The target was a restriction endonuclease from Microbacteriaceae, or possibly one domain of it, and the binder was a nanobody.

Target sequence: MPTTPSELVHVITRTPLRYATEAQLQEQLAAALTASGNDVTREVVLSDGSSRIDLMVGRIGLEVKVKGSLPDVRRQLSRYARTGDLDALILVTTRSAHHTIPATLAGIPLHLCSLVGVRL

Starting nanobody: QVQLVESGGGLAKPGGSLRLSCVATGTIGRIDLMGWYRQAPGKDRELVAEIDSDRIIDYADSVKGRFTISRDDAKNAVYLQMSDLKSEDTAVYYCNINVVYEGPGSNRVSEYWGQGTRVTVSS

The two are predicted to dock like this:
Amino acid sequence: MPTTPSELVHVITRTPLRYATEAQLQEQLAAALTASGNDVTREVVLSDGSSRIDLMVGRIGLEVKVKGSLPDVRRQLSRYARTGDLDALILVTTRSAHHTIPATLAGIPLHLCSLVGVRL
Amino acid sequence: QVQLVESGGGLAKPGGSLRLSCVATGTIGRIDLMGWYRQAPGKDRELVAEIDSDRIIDYADSVKGRFTISRDDAKNAVYLQMSDLKSEDTAVYYCNINVVYEGPGSNRVSEYWGQGTRVTVSS
Repeated sequence: MPTTPSELVHVITRTPLRYATEAQLQEQLAAALTASGNDVTREVVLSDGSSRIDLMVGRIGLEVKVKGSLPDVRRQLSRYARTGDLDALILVTTRSAHHTIPATLAGIPLHLCSLVGVRL
Repeated sequence: QVQLVESGGGLAKPGGSLRLSCVATGTIGRIDLMGWYRQAPGKDRELVAEIDSDRIIDYADSVKGRFTISRDDAKNAVYLQMSDLKSEDTAVYYCNINVVYEGPGSNRVSEYWGQGTRVTVSS
């Protein structure tokens, strides 16, 4: 059964995460998604041969950002979207500056998963 | 409760210099990312520069070679040295930080913004 981007976002936002670095956050996310029953692959090289996305579940790509400008993030994710490898993107971010990223990049949906203030 | 106090803004002529300072006070977790954003009238807030705890720096293309960011962890401060100022640099400049609070089973990341300091560059 295909998992939806919204289901993955829900798993992430309900899971306690412990990290000090972006790499540790990626590890924690992979562990959380795997524990919820997903088949997760890490550091996936896309069909353009040069783009690398942090995590994939099926054809859903997840990218983790703890810094960087919105234009740079948008440019990077648009490049991933243009590969044709993905049905959806999830941006997992600790930066409120990324919150205005468009909900569609190069024809595929982008779901925002913000970790800013997640623990209420 | 973390509070950010910005200073150093003001009026400058083209080609001039200003130095912005931001000091974080209050309840302390680990300050990870520190940076400066700016917002000109009628425009969206944009990243100017940021520096992480490993001293990795990123600058907006429009300010590379003219602005320098630095941090002083002993004072919980971040600075922006602005040189070769242009009229396009006119904006309210905001300090922004991420603080990581360590918990027994998880971390919490909080983001804080300063109130802003105005920079005006005009002849």

Residues are numbered sequentially along each chain, not by an antibody scheme. All structures and outcomes here were predicted by computer, and none came from an experiment.

The site combined the target's loop from Pro16 to Thr21, its stretch from Val66 to Ser69, and the segment from Thr94 to Ala97, with the C-terminal tail nearby. It presented the positive side chains of Arg18, Lys67 and Arg95, along with exposed backbone groups. The nanobody laid its long CDR3 loop along the first and third of these regions, while CDR2 faced the second.

Each candidate carried changes to the nanobody and was compared with the template, the best design up to that point. The starting nanobody was the first template.

## Candidate 1: Gly105Gln and Asn107Glu

In CDR3, Gly105 only grazed the target's Pro16 and Arg18. Asn107 lay against target Arg18, paired its backbone with that of Leu17, and hydrogen-bonded to the backbone of Tyr19.

Predicted affinity fell sharply, and the complex could not be modelled reliably. Glutamate cannot donate a side-chain hydrogen bond as asparagine can, and losing glycine restricts a loop's shape, so either change could have been responsible.

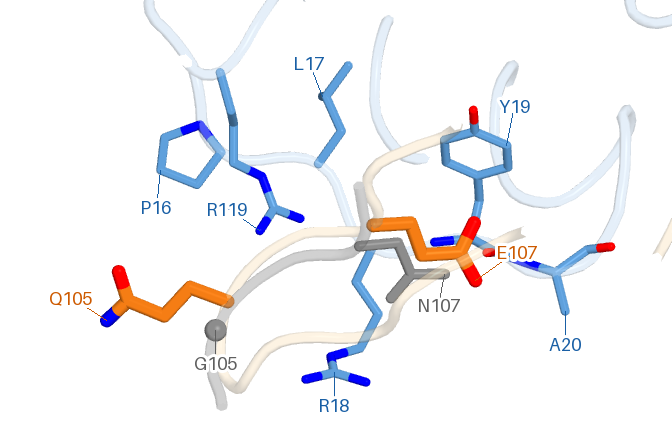
Asn107Glu and Gly105Gln overlaid on the template's pose near target Pro16 to Ala20, with old side chains gray, new ones orange and target residues blue. In every panel, a dashed line is a polar contact in that particular model; the discussion ignores those that don't recur across predictions.

## Candidate 2: Leu33Tyr and Glu111His

Leu33, in CDR1, rested against the target's Lys67 and Arg95. Glu111, in CDR3, formed a salt bridge with that arginine and hydrogen-bonded to the side chain and backbone of target Ser96.

This candidate was predicted to bind much more weakly, with no dependable binding geometry. Histidine removed a negative charge beside the arginine, while tyrosine may have been too large for the leucine's place.

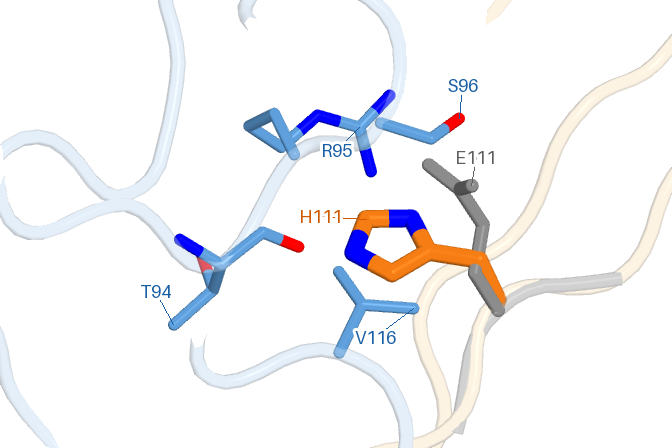
Glu111His overlaid on the template's pose, with target Thr94, Arg95, Ser96 and Val116.

## Candidate 3: Asn96Val and Arg108Lys

Both positions were in CDR3. Asn96 hydrogen-bonded to the target's Arg95, and Arg108 sat near a like charge, target Arg119.

A large drop in predicted affinity followed, and the nanobody's placement became uncertain. Lysine kept the positive charge, whereas valine could not accept the arginine's hydrogen bond. That made Asn96Val the likelier cause, though it was not tested alone.

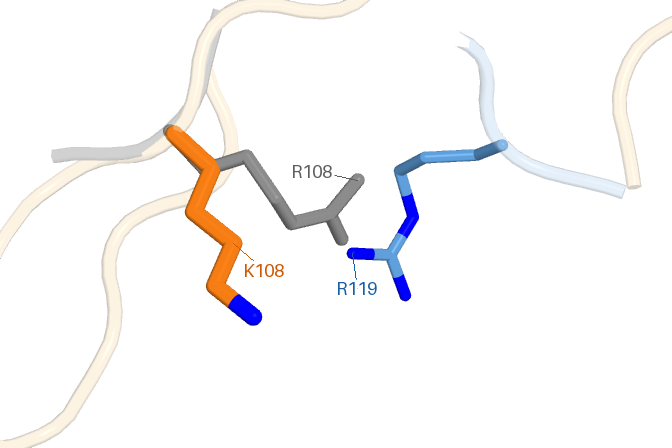
Arg108Lys beside target Arg119.

## Candidate 4: Leu33Phe, Asn98Gln and Asn107Glu

Leu33 contacted the target's Lys67 and Arg95, and Asn107 followed its Leu17 to Tyr19 stretch. Asn98, in CDR3, hydrogen-bonded to target Arg95 and the backbone of Thr94.

Binding was predicted to be far weaker, and no trustworthy arrangement emerged. Every change enlarged a contacting residue, so crowding was plausible. Even glutamine, which keeps asparagine's amide, could have carried that group past its partners.

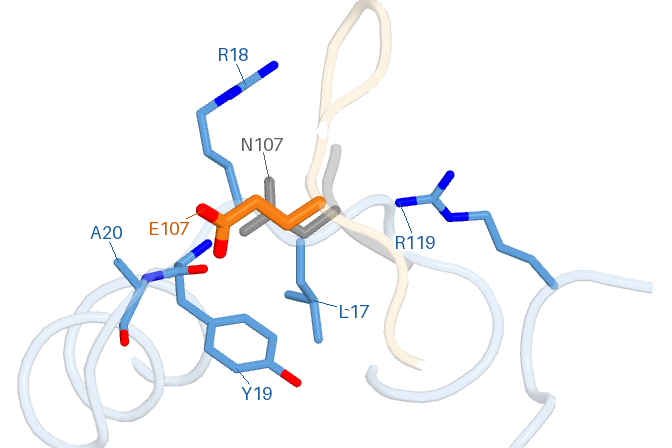
Asn107Glu overlaid on the template's pose, with target Leu17 to Ala20 and Arg119.

## Candidate 5: Leu33Glu and Asn107Ser

These changes replaced the leucine lying against the target's Lys67 and Arg95, and the asparagine bonded to its Leu17 and Tyr19.

Predicted affinity dropped steeply, leaving the binding mode unresolved. Glutamate might seem a natural partner for two positive residues, but lysine and arginine also have hydrocarbon stems that leucine can cover. Losing that packing was one possible cause, inseparable here from the effect of the serine.

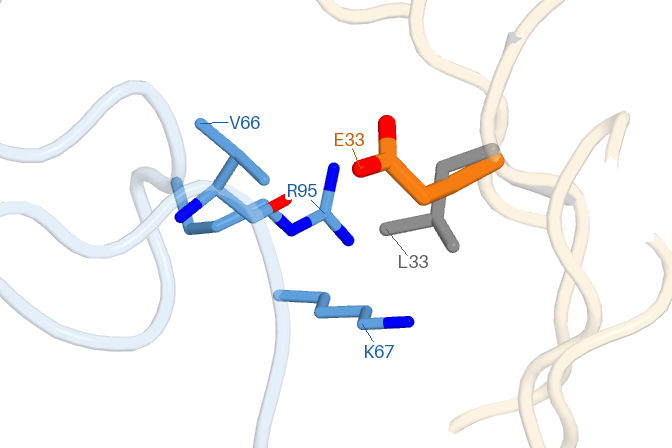
Leu33Glu overlaid on the template's pose, with target Val66, Lys67 and Arg95.

## Candidate 6: Gly105Lys and Asn107Val

Gly105 sat at the fringe of the target's Pro16 and Arg18, while Asn107 made hydrogen bonds along the same target loop.

The pair was predicted to bind much more weakly and gave no credible docked structure. Lysine brought positive charge toward an arginine, and valine put a branched, nonpolar group beside polar backbone. Either could have unsettled the loop.

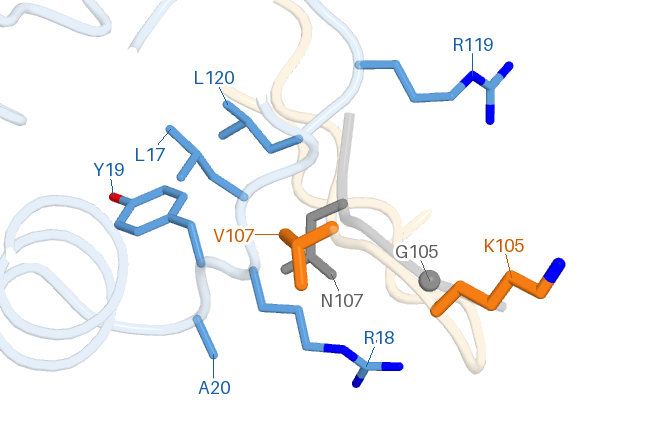
Asn107Val and Gly105Lys, with target Leu17 to Ala20, Arg119 and Leu120.

## Candidate 7: Glu50His

Glu50, in CDR2, lay against the target's Lys67 and hydrogen-bonded to the backbone of Gly68.

This change alone lowered predicted affinity greatly, and the complex lost its well-defined geometry. A carboxylate suits both a backbone NH and positive surroundings. Histidine's mostly neutral ring probably could not fill either role as well.

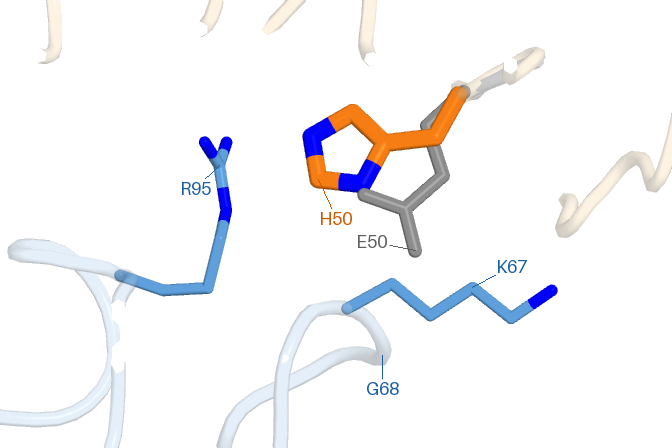
Glu50His overlaid on the template's pose, with target Lys67, Gly68 and Arg95.

## Candidate 8: Ile56Tyr, Glu102Tyr and Pro104Tyr

Ile56, in CDR2, brushed the target's Lys67. In CDR3, Glu102 formed a salt bridge with target Arg18, which Pro104 touched only lightly.

Predicted affinity was essentially unchanged, and the template was kept. Tyr102 lay against target Arg18 and Tyr19 and hydrogen-bonded to the latter's backbone, while the other new tyrosines stayed marginal. Small gains elsewhere came with a lost contact between the nanobody's Tyr37 and target Ala97. The salt bridge therefore seemed replaceable, perhaps because the new contacts compensated.

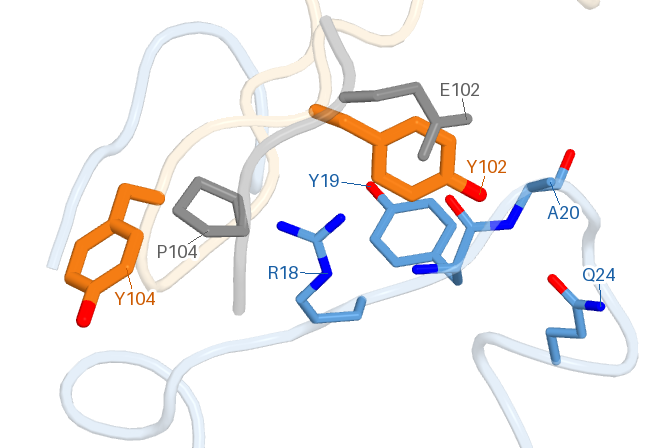
Glu102Tyr and Pro104Tyr, with target Arg18, Tyr19, Ala20 and Gln24.

## Candidate 9: Asp58Asn and Gly105Asp

Asp58, in CDR2, sat near the similarly charged target Asp72. Gly105 made only glancing contact with the target's Pro16 and Arg18.

Predicted binding weakened greatly, with no reliable placement of the nanobody. The contacts did not explain this, since removing a repulsion should have helped. Every candidate that replaced Gly105 had fared badly, hinting that the loop needed glycine's flexibility, but each also carried another change.

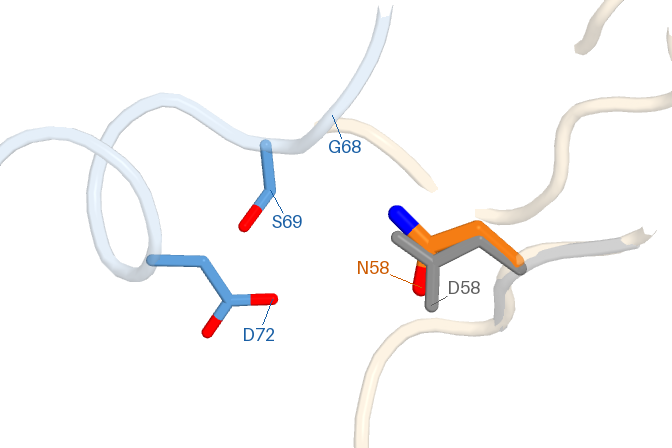
Asp58Asn overlaid on the template's pose, with target Gly68, Ser69 and Asp72.

## Candidate 10: Val100Trp, Asn107Ser and Glu111Asp

In CDR3, Val100 scarcely reached the target's Tyr19. Asn107 ran along target Leu17 to Tyr19, and Glu111 engaged Arg95 and Ser96.

The candidate was predicted to bind more tightly and became the template, carrying all three changes forward. Trp100 packed against target Thr94 and Leu120, Ser107 made backbone hydrogen bonds with Leu17 and Leu120, and Asp111 preserved the glutamate's interactions.

The large ring plausibly filled unused space, although no change could be credited individually. Serine's acceptability here also shifted suspicion in candidate 5 toward Leu33Glu.

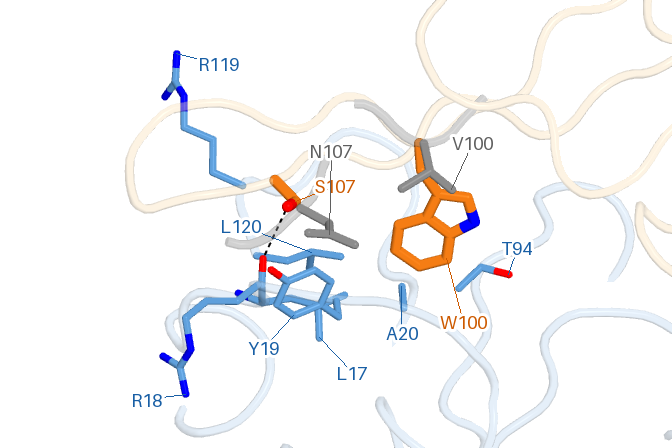
Asn107Ser and Val100Trp, with target Leu17 to Ala20, Thr94, Arg119 and Leu120.

## Candidate 11: Ile97Trp

Ile97, near the base of CDR3, had no consistent contact with the target.

Predicted affinity rose, and Trp97 entered the template. The tryptophan made no lasting target contact either, so the interface offered no direct explanation. It may have supported CDR3 from within the nanobody.

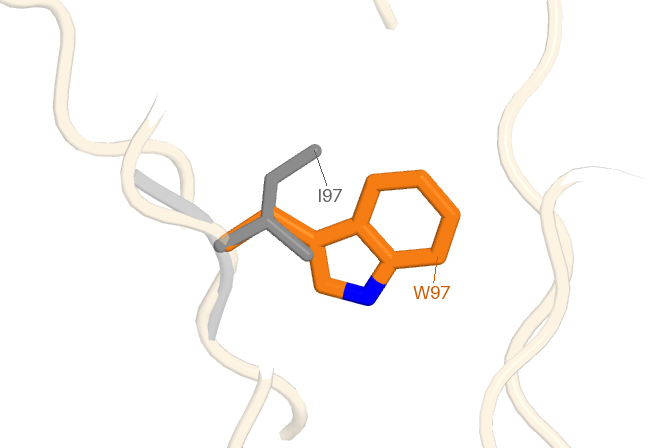
Ile97Trp, with no target residue close enough to be drawn.

## Candidate 12: Asp32Arg, Asn98Glu and Ser107Trp

Asp32, in CDR1, had no regular target partner. Asn98 bonded to the backbone of target Thr94 and lay against Arg95. In the current template, Ser107 hydrogen-bonded to the backbones of target Leu17 and Tyr19 and rested against Tyr19.

The result was a large fall in predicted affinity. Arg32 reached target Val66 but approached the positive Arg95. Glu98 gained a salt bridge with Arg95, while the nanobody's Glu50 lost one. Trp107 touched target Arg18 but lacked the serine's hydrogen bonds. The new contacts apparently did not offset the repulsion and lost bonds.

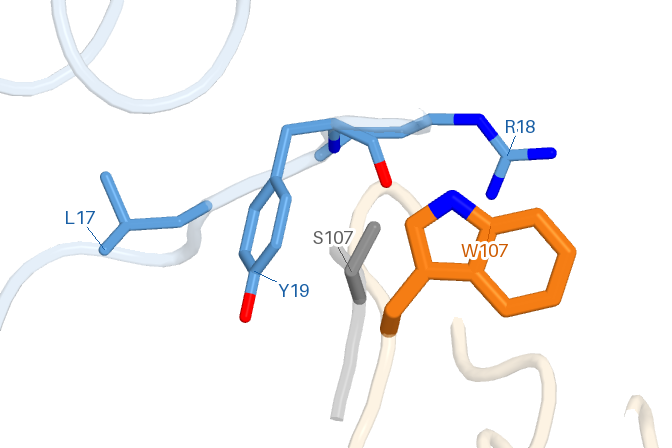
Ser107Trp, with target Leu17, Arg18 and Tyr19.

## Candidate 13: Asn98Glu, Arg108Glu and Asp111Tyr

Asn98 contacted the target's Thr94 and Arg95, and Arg108 lay near its Arg119. Asp111 hydrogen-bonded to target Ser96 and touched Val116.

This combination was predicted to bind far more weakly, and its position on the target was uncertain. Any benefit from reversing the charge at 108 was hidden. Tyrosine, like histidine earlier, replaced the acid at 111 with a ring, a plausible but unproven cause.

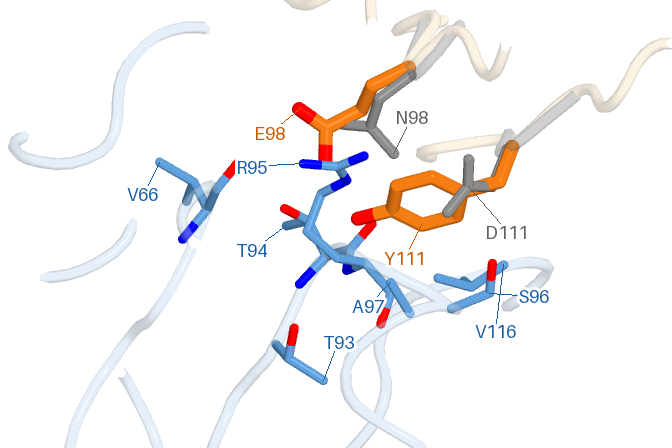
Asp111Tyr and Asn98Glu overlaid on the template's pose, with target Val66, Thr93 to Ala97 and Val116.

## Candidate 14: Ser107Leu

Ser107 paired backbones with the target's Leu17, and both touched Tyr19 and hydrogen-bonded to its backbone.

Predicted affinity fell a long way. Leucine kept the backbone pairing and packed against target Leu17 and Tyr19, but the hydrogen bond to Tyr19 disappeared. This isolated change suggested a need for a small polar side chain, consistent with asparagine and serine being accommodated and with the poor showing of candidates carrying glutamate, valine or tryptophan.

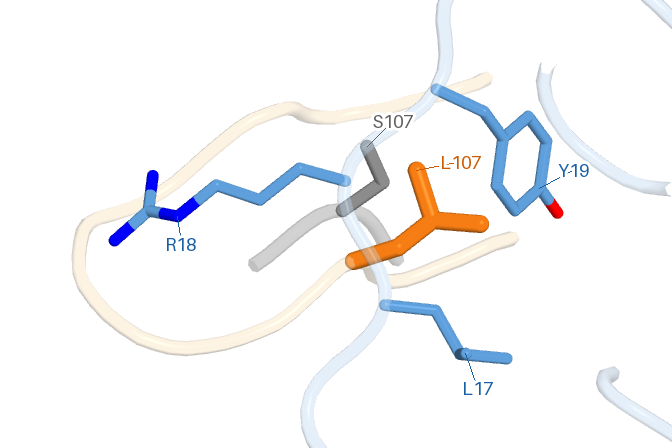
Ser107Leu, with target Leu17, Arg18 and Tyr19.

## Candidate 15: Ser106Lys

Ser106, in CDR3, nestled against the target's Pro16 and Leu120 and hydrogen-bonded to the backbone of Leu120.

With lysine, the nanobody was predicted to bind much more weakly and could not be placed with confidence. A long, charged side chain probably did not fit this close, largely nonpolar setting.

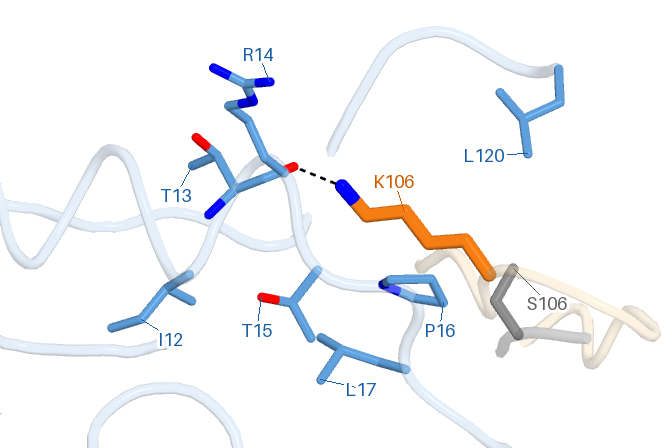
Ser106Lys, with target Ile12 to Leu17 and Leu120.

## Candidate 16: Asp52Glu

Asp52, in CDR2, formed a salt bridge with the target's Lys67.

Predicted affinity fell, though less severely than in the preceding candidate. Glu52 kept the bridge and added packing against the lysine, so the contacts alone did not explain the loss. The longer side chain may have needed a less favorable conformation to reach the same partner.

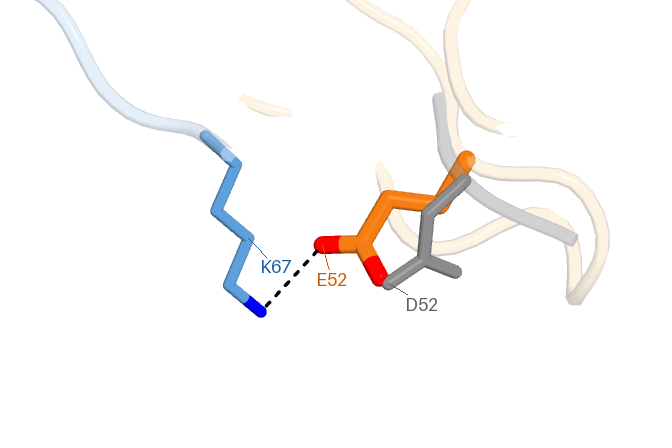
Asp52Glu beside target Lys67.

## Candidate 17: Asp32Gln and Pro104Ser

Asp32 had no persistent target contact, and Pro104 only skimmed the target's Arg18.

The candidate was predicted to bind more tightly, and both changes were kept. Gln32 lightly touched target Ala20, and the backbone of Ser104 hydrogen-bonded to Arg18. The nanobody's Ser106 also gained a bond to the backbone of target Leu17. Removing proline's ring may have let CDR3 settle against the target, though the glutamine could also have contributed.

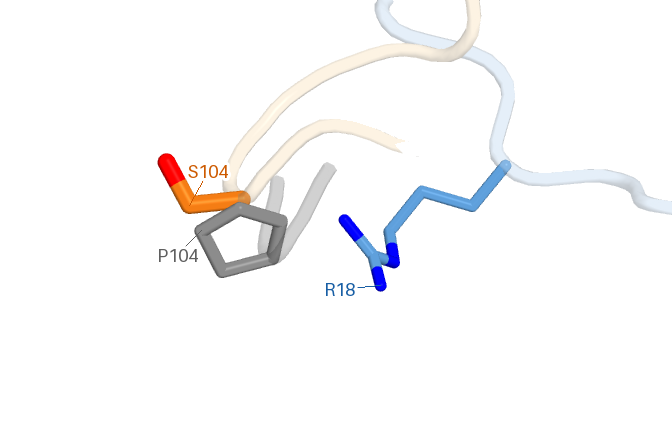
Pro104Ser beside target Arg18.

## The resulting design

Candidate 17 was the best design overall. It carried Asp32Gln, Ile97Trp, Val100Trp, Pro104Ser, Asn107Ser and Glu111Asp, had a confidently modelled interface, and was predicted to bind far more tightly than the starting nanobody.

Final sequence: QVQLVESGGGLAKPGGSLRLSCVATGTIGRIQLMGWYRQAPGKDRELVAEIDSDRIIDYADSVKGRFTISRDDAKNAVYLQMSDLKSEDTAVYYCNWNVWYEGSGSSRVSDYWGQGTRVTVSS

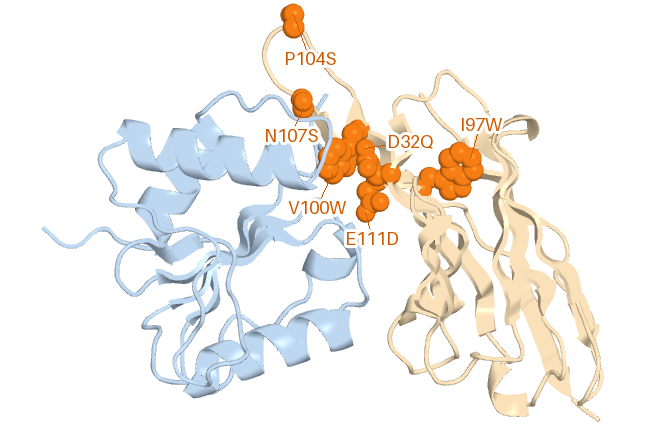
The whole final complex, with the target pale blue, the binder pale orange and side chains that differ from the start as orange spheres.

## What the predictions favored

Around the target's Arg95 and Ser96, the predictions favored polar partners: the nanobody's Tyr37, Asn96 and Asn98, and an acid at 111. Around target Lys67 and Gly68, they favored the nanobody's Glu50 and the short Asp52, with Leu33 providing nonpolar packing.

Along the target's Pro16 to Tyr19 loop, they favored small residues and backbone hydrogen bonds, with serines at nanobody positions 104, 106 and 107 and glycines retained at 103 and 105. Bulk suited other places. The nanobody's Trp100 finally contacted target Tyr19, Ala20, Thr21, Val66 and Thr94, while Trp97 helped without direct contact.

The clearest things to avoid, each tested alone, were histidine at nanobody position 50, glutamate at 52, lysine at 106 and leucine at 107. Replacing Leu33, Asn96, Asn98 or Gly105, or putting a ring at 111, was disfavored only in combinations. Although the site was positive, the predictions favored side chains of the right size and hydrogen-bonding geometry over simply adding negative charge.